Biochemist: The target is a bacterial DUF3630 family protein, possibly a single domain of it: MGVDHSQSIYLPMSYELVDEVLESWCSAHQLQVSTEYKGEPVRSIQIVGARHSKIQIWVDPVSPAGIVSVHLWDYHSQRKEFSGPVDDLNTLLEEAYQLATKWLDRPKGNR

The starting nanobody, numbered sequentially along its chain, is: QVQLVESGGGSVQAGGSLRLSCAASGNTFSLKSMGWFRQAPGKEREGVAALRRDGGFTYYADSVKGRFTVSLDNAKNTVYLQMNSLKPEDTALYYCAAGPFSFPPHGIHEGLFDYWGQGTQVTVSA

The predicted pose of the binder on its target:
């Protein structure tokens, strides 16, 4: 507040607008989020399926434009990005999760 | 629709330095990530370093951390790899890679990158 009225345009990239939503969402799905890796702040989740398949979801810091990206990757060639305004983060996470569960349900050797 | 051209490879004695460059051309607006992989004879290609064009986090393999620096000149669409304190173990064919997706914080995998250069040889003699 105060004298920084114009500085709302130059918000630093951060996880401050991400963390409450991400933690609640992860708790609801019984997922663990990693918040540091080798001294760097991260927000990443690993999901392991019954057939030893693995999925990683990670969330970027919110951009200066207020955009957040949620990334999905199967540790091979399947990848997807879900992006939108940070207010949509819960929806983006749920879209990624729905696709992740489909990827984890694939039979071994069948894709 | 993206072409990557590497340059700057060569031979150097252990302890020396080299700087690799990779110029991207074509539809470069779609690229979110750029970086470097390497492949030594008889080994699988491994990620070396990568960065995001939006200024997010940067990845380094443990074997090169502190010695290598990846950087980007957005105006030239060129990614660089500054390699200092080179060791014989760094001998490999170095590939530039780029793609429209981000990479996870703990590592890069070649399946995350759509576009590849032809490679530039780096040879480090003892």
């Amino acid at each position: 507040m105060g004298v920084d009225h114009s500085q709302s345009i130059y918000l630093p990239m951060s996880y401050e607008l991400v963390d409450e939503v991400l933690e609640s969402w992860c708790s609801a799905h019984q997922l663990q989020v990693s918040t540091e890796y080798k001294g760097e702040p991260v927000r990443s989740i690993q999901i392991v399926g019954a057939r030893h398949s693995k999925i990683q979801i990670w969330v970027d810091p919110v951009s200066p434009a207020g955009i957040v990206s949620v990334h999905l990757w199967d540790y091979h060639s399947q990848r997807k990005e879900f992006s939108g305004p940070v207010d949509d983060l819960n929806t983006l996470l749920e879209e990624a999760y729905q696709l992740a569960t489909k990827w984890l349900d694939r039979p071994k050797g069948n894709r | 629709q993206v072409q990557l051209v590497e340059s700057g490879g060569g031979s150097v004695q252990a302890g020396g330095s080299l700087r690799l460059s990779c110029a991207a051309s074509g539809n470069t607006f779609s690229l979110k990530s750029m970086g470097w992989f390497r492949q030594a004879p008889g080994k699988e290609r491994e990620g070396v370093a990568a960065l995001r064009r939006d200024g997010g986090f940067t990845y380094y393999a443990d074997s090169v951390k502190g010695r290598f620096t990846v950087s980007l000149d957005n105006a030239k669409n060129t990614v660089y790899l500054q390699m200092n304190s080179l060791k014989p173990e760094d001998t490999a064919l170095y590939y530039c890679a780029a793609g429209p997706f981000s990479f996870p914080p703990h590592g890069i995998h070649e399946g995350l990158f759509d576009y590849w250069g032809q490679g530039t040889q780096v040879t480090v003699s003892a």

Structural biologist: Every complex here is a model, so the outcomes are predictions rather than measurements.

Biochemist: True or false: L112F, in the binder's CDR3, would cost it some binding.

Structural biologist: False; predicted binding is about the same. Neither version settles into a reliable pose, so there are no contacts to compare. The starting design remains the incumbent.

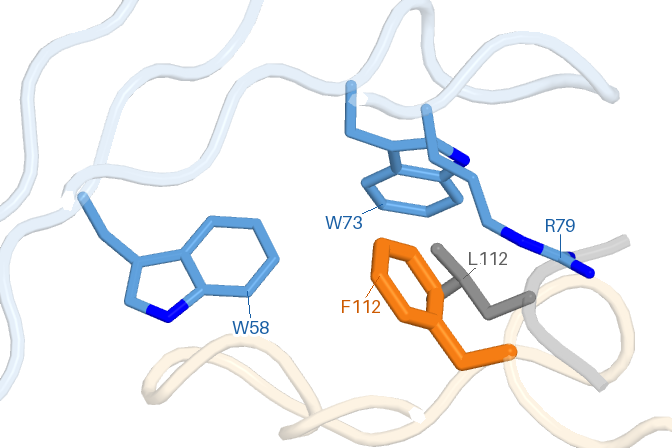
L112F near target W58, W73 and R79, with the old side chain gray, the new one orange and target residues blue. Throughout, dashed lines are the polar contacts of just the one model drawn; some don't hold up in repeat predictions, and the text doesn't count them.

Biochemist: Might a variant with F103D, P104L, H106F and F113I, all in CDR3, bind more poorly?

Structural biologist: Yes, poorer binding is expected. The pose is still uncertain, and no single substitution can be blamed.

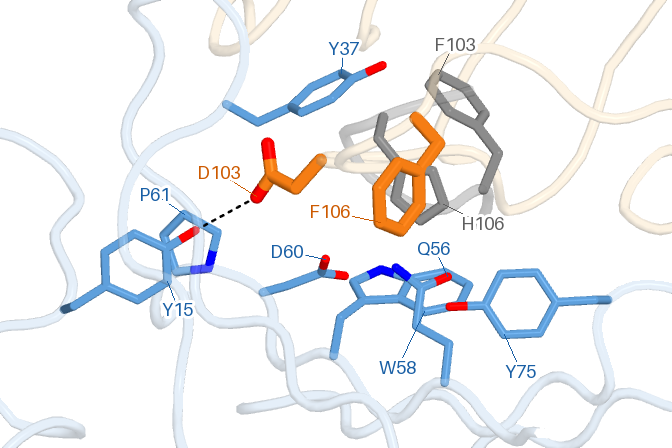
H106F and F103D with target Y37, Q56, W58 and D60.

Biochemist: Is P105Q, in the same loop, a neutral change?

Structural biologist: No, it's predicted to be detrimental. Proline may usefully stiffen the loop, but there is no dependable pose to support that idea.

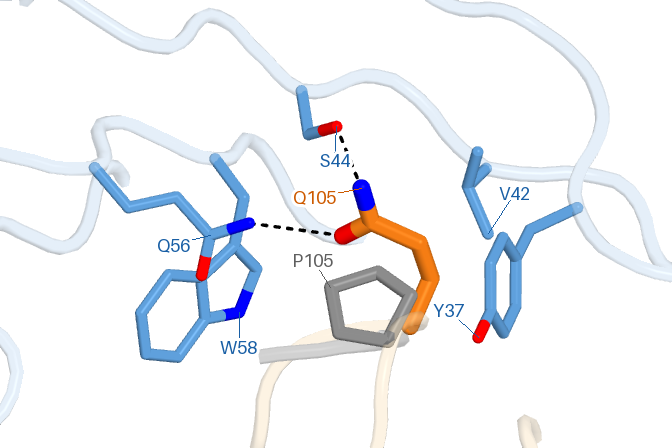
P105Q with target Y37, V42 and W58.

Biochemist: What is your verdict on F101W, S102D, G111M and F113N together: help, hindrance or neither?

Structural biologist: A predicted hindrance. These CDR3 substitutions leave the binder's placement unresolved, so contacts offer no explanation.

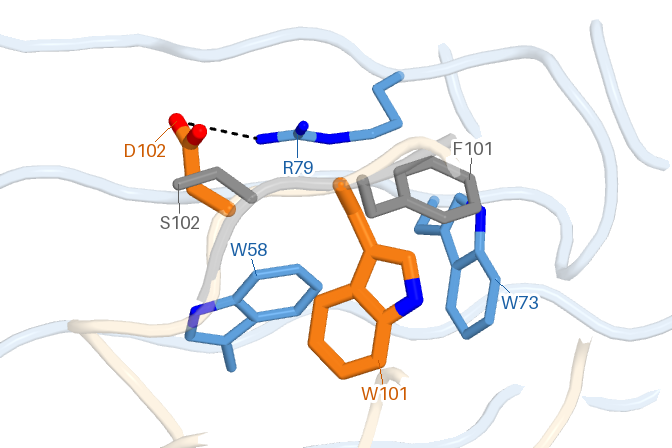
F101W and S102D near target W58, W73 and R79, with the old binder laid onto the new pose.

Biochemist: Should G111A keep, gain or lose binding?

Structural biologist: It is predicted to gain. A credible pose appears, with the backbone of A111 hydrogen-bonded to target R79. Alanine is less flexible than glycine and may steady CDR3 for that bond. This becomes the incumbent.

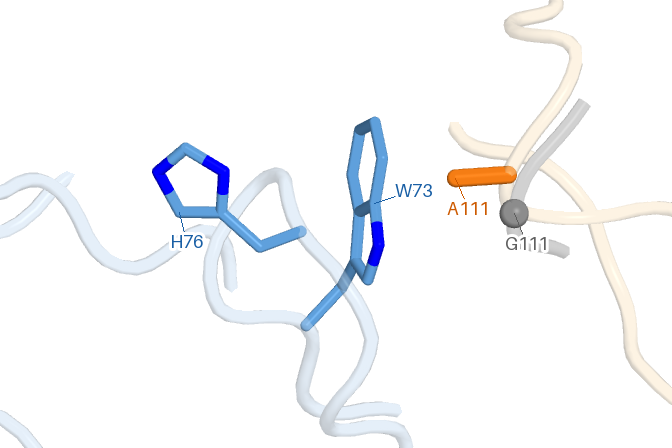
G111A with target W73 and H76.

Biochemist: True or false: P104R would weaken that incumbent.

Structural biologist: True, the predicted loss is large. The binder's P104 rests against target Q56, W58 and W73, and with arginine the pose becomes unreliable. A compact, nonpolar ring probably suits those tryptophans better than a long, charged chain.

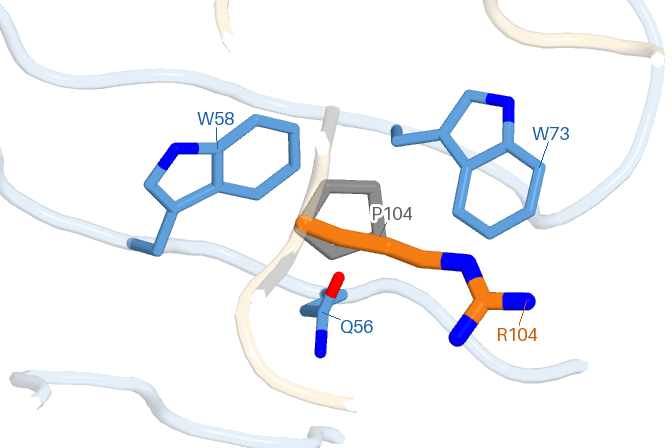
P104R with target Q56, W58 and W73.

Biochemist: Might F101E be expected to bind more poorly?

Structural biologist: Yes, much more poorly in the model. F101 lies against target R79, while the glutamate variant has no convincing pose. An opposite charge here apparently cannot replace the ring's packing.

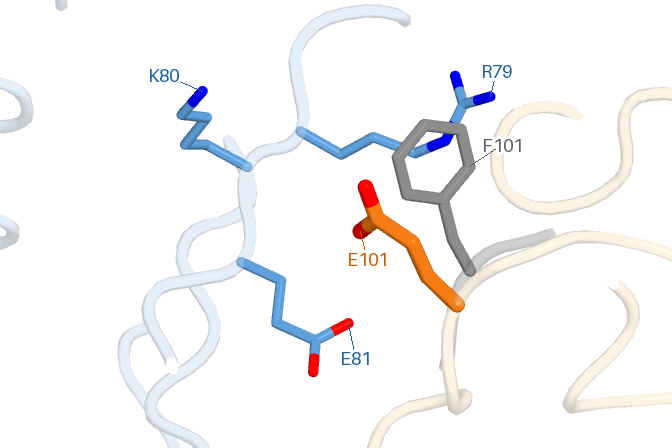
F101E with target R79, K80 and E81.

Biochemist: Is G55F, over in CDR2, neutral?

Structural biologist: No, it's predicted to be beneficial. Glycine makes no lasting contact, whereas phenylalanine covers target M13, D60 and P61, and the binder's F57 now meets P61 too. Burying that partly nonpolar patch plausibly explains the gain. G55F joins the incumbent.

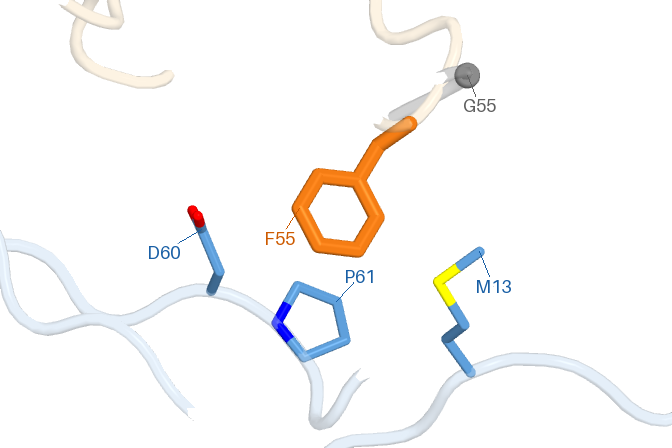
G55F with target M13, D60 and P61.

Biochemist: How would you judge F101Y, F103N, A111K and D114S together?

Structural biologist: A hindrance, by prediction. Y101 still leans on target R79, and K111 adds a hydrogen bond to the backbone of target Y75. But S114 gives up a salt bridge to R79, and both hydrogen bonds from binder positions 102 and 103 to target W58 disappear. Those losses seem to outweigh the addition.

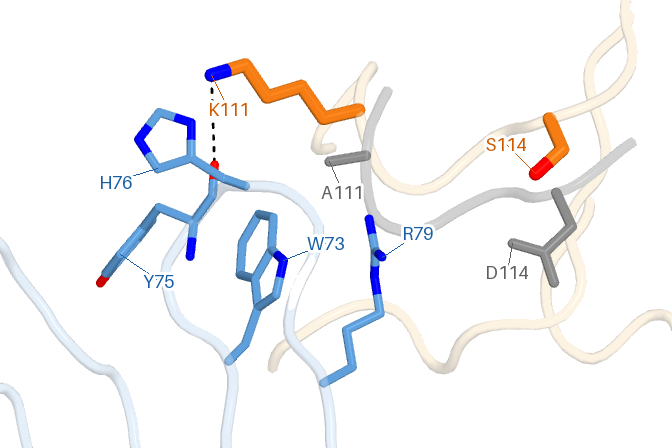
A111K and D114S with target W73, Y75, H76 and R79.

Biochemist: Would F55Y, F101Y, F103W and P104Y keep, gain or lose binding?

Structural biologist: They are expected to lose a great deal. The old residues engage target M13, D60, P61, W58, W73 and R79, and the variant has no trustworthy pose. Each side chain grows, so crowding is possible, though no culprit is isolated.

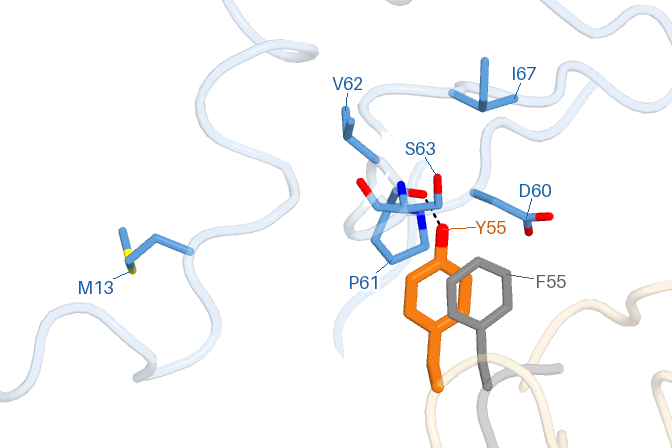
F55Y with target M13, D60 and P61.

Biochemist: True or false: F113P would cost binding.

Structural biologist: True, and heavily, the model says. F113 only grazes target R79, yet the pose dissolves. Proline may distort the CDR3 backbone beside D114 and its salt bridge.

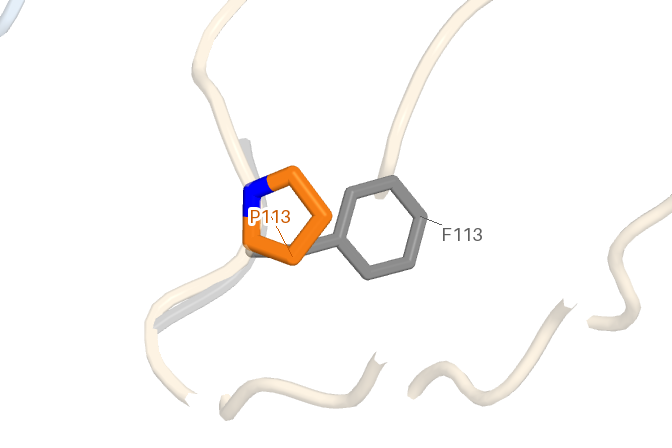
F113P laid onto the earlier design's pose, with no target residue close enough to draw.

Biochemist: Might K32R, in CDR1, bind more poorly?

Structural biologist: No; it is predicted to bind far better, and becomes the incumbent. Both residues form a salt bridge with target E81. Arginine's broad guanidinium may meet the carboxylate more favorably, but the contacts alone don't explain so large a gain.

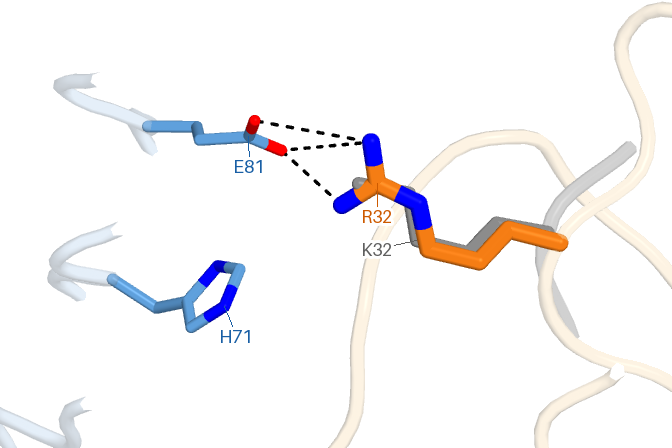
K32R with target H71 and E81.

Biochemist: Is the combination of F101L, F103I, L112Y and D114N neutral?

Structural biologist: No, it's strongly detrimental in the prediction. In the incumbent, F101 spans target W58, R79, K80 and E81; leucine reaches only R79. Y112 adds packing on W58, but the pose shifts, and the hydrogen bonds from binder positions 102, 103 and 112 vanish along with D114's salt bridge. The damage may well be shared.

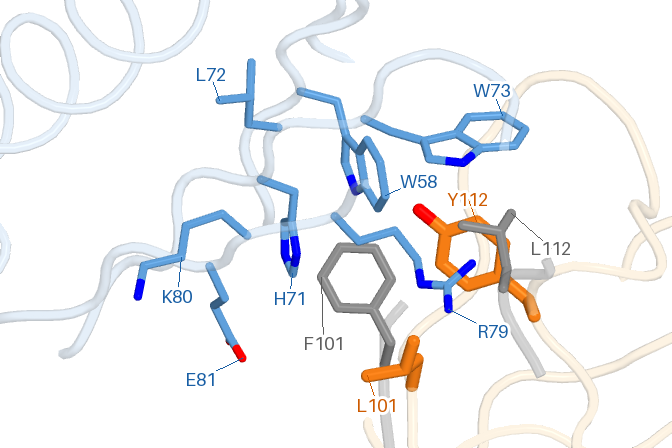
F101L and L112Y with target W58, W73, R79 and E81.

Biochemist: And F101R alone: help, hindrance or neither?

Structural biologist: A large predicted hindrance. Of phenylalanine's partners, arginine retains only target R79, placing like charges together. The binder's K65 gains a hydrogen bond to the backbone of target K38, but F103 and L112 lose their backbone bonds to W58 and R79. Repulsion and reduced packing are the likely causes.

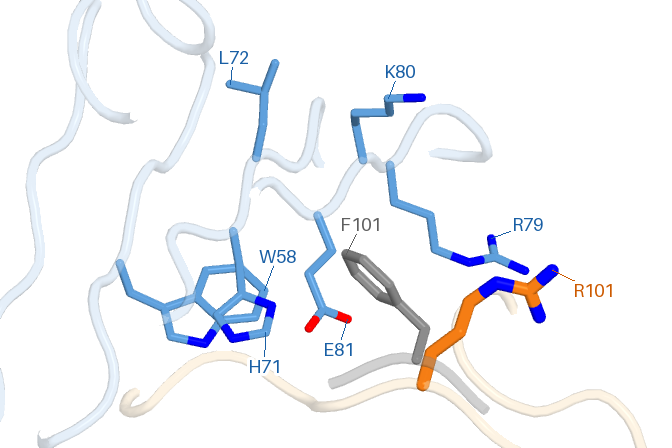
F101R with target W58, R79, K80 and E81.

Biochemist: Should G99D, F101R, S102A and F103I together keep, gain or lose binding?

Structural biologist: They are predicted to gain, giving a new incumbent with a shifted pose. R101 still sits by target R79, but D99 now forms a salt bridge with R79, where glycine had no steady contact, perhaps offsetting the repulsion. Positions 102 and 103 give up their hydrogen bonds to target W58, and A102's backbone bonds to R79 in place of A111's. The binder's D54 also escapes the like charge of target D60. Credit belongs to the set, since F101R alone is unfavorable and the others aren't separated.

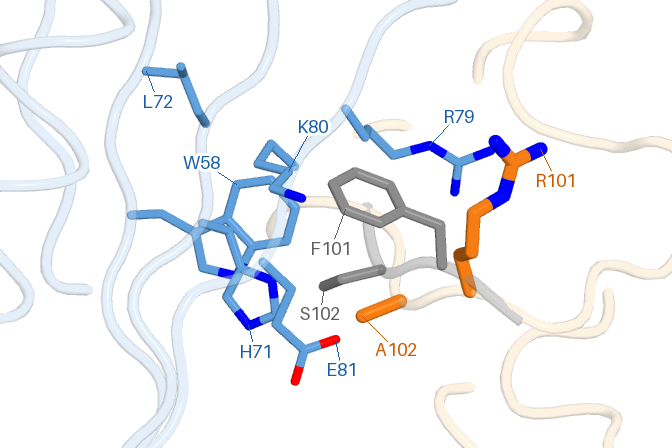
F101R and S102A with target W58, H71, R79 and E81.

Biochemist: True or false: I103A would now cost binding.

Structural biologist: True, a large loss is predicted. Either residue merely brushes target W58 and R79. With alanine, however, the binder's H109 leaves target W73, and D54 returns near target D60. Isoleucine's bulk may support the loop's shape.

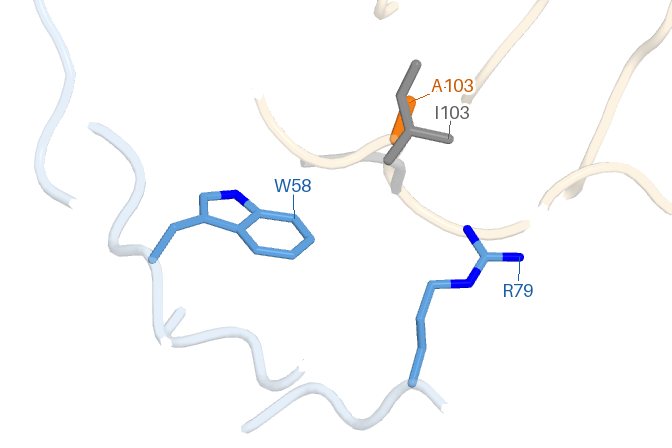
I103A with target W58 and R79.

Biochemist: Might P104K bind more poorly?

Structural biologist: Yes, far poorer binding is expected. Lysine still lies against target W58 and W73, but the binder's H106 and A111 lose their packing on target K38 and S77. As with P104R, removing proline may loosen the loop.

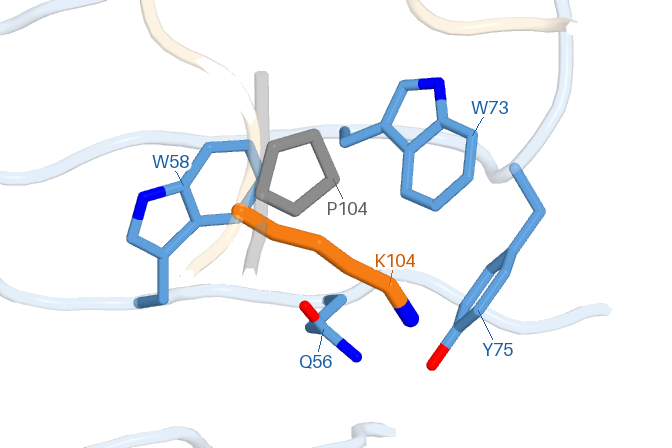
P104K with target Q56, W58 and W73.

Biochemist: Is D99R neutral?

Structural biologist: No, it's predicted to be very detrimental. Aspartate's salt bridge to target R79 goes, and no reliable pose remains. Another positive charge near target R79 and binder R101 is probably repulsive.

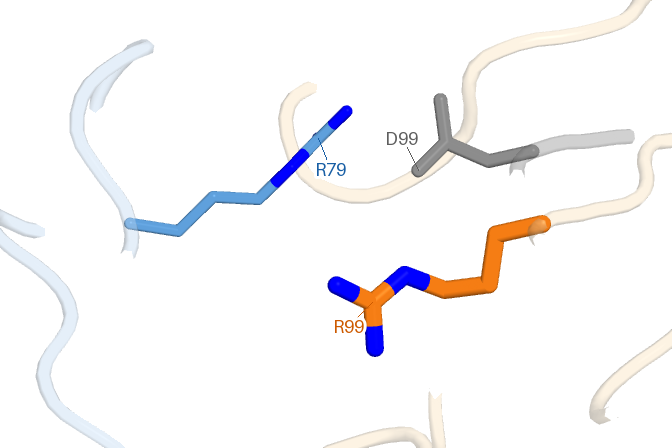
D99R with target R79.

Biochemist: Which design comes out best overall?

Structural biologist: The one carrying K32R, G55F, G99D, F101R, S102A, F103I and G111A. It has a confidently modelled interface and is predicted to bind far better than the start: QVQLVESGGGSVQAGGSLRLSCAASGNTFSLRSMGWFRQAPGKEREGVAALRRDFGFTYYADSVKGRFTVSLDNAKNTVYLQMNSLKPEDTALYYCAADPRAIPPHGIHEALFDYWGQGTQVTVSA

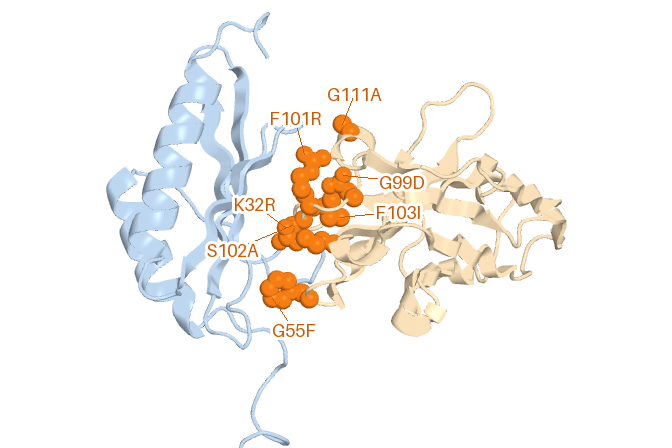
The final complex, with the target pale blue, the binder pale orange and side chains that differ from the start as orange spheres.

Biochemist: What does this target want from a binder?

Structural biologist: The predictions favor building around target R79, with an aspartate at binder position 99 and backbone hydrogen bonds from A102 and L112. Target W58 and W73 take compact, nonpolar packing from P104, helped by P105 and L112, while I103 and A111 seem to shape the loop. Aromatic rings at binder positions 55 and 57 cover the patch around target M13 and P61. Salt bridges complete the interface: binder R32, favored over lysine, to target E81, binder R52 to target D60, and binder D62 to target K38.

They disfavor long, positive side chains at binder position 104, arginine at 99, alanine at 103, proline at 113 and glutamate at 101. Arginine at 101 fares well only alongside the substitutions at 99, 102 and 103, so those are best kept together.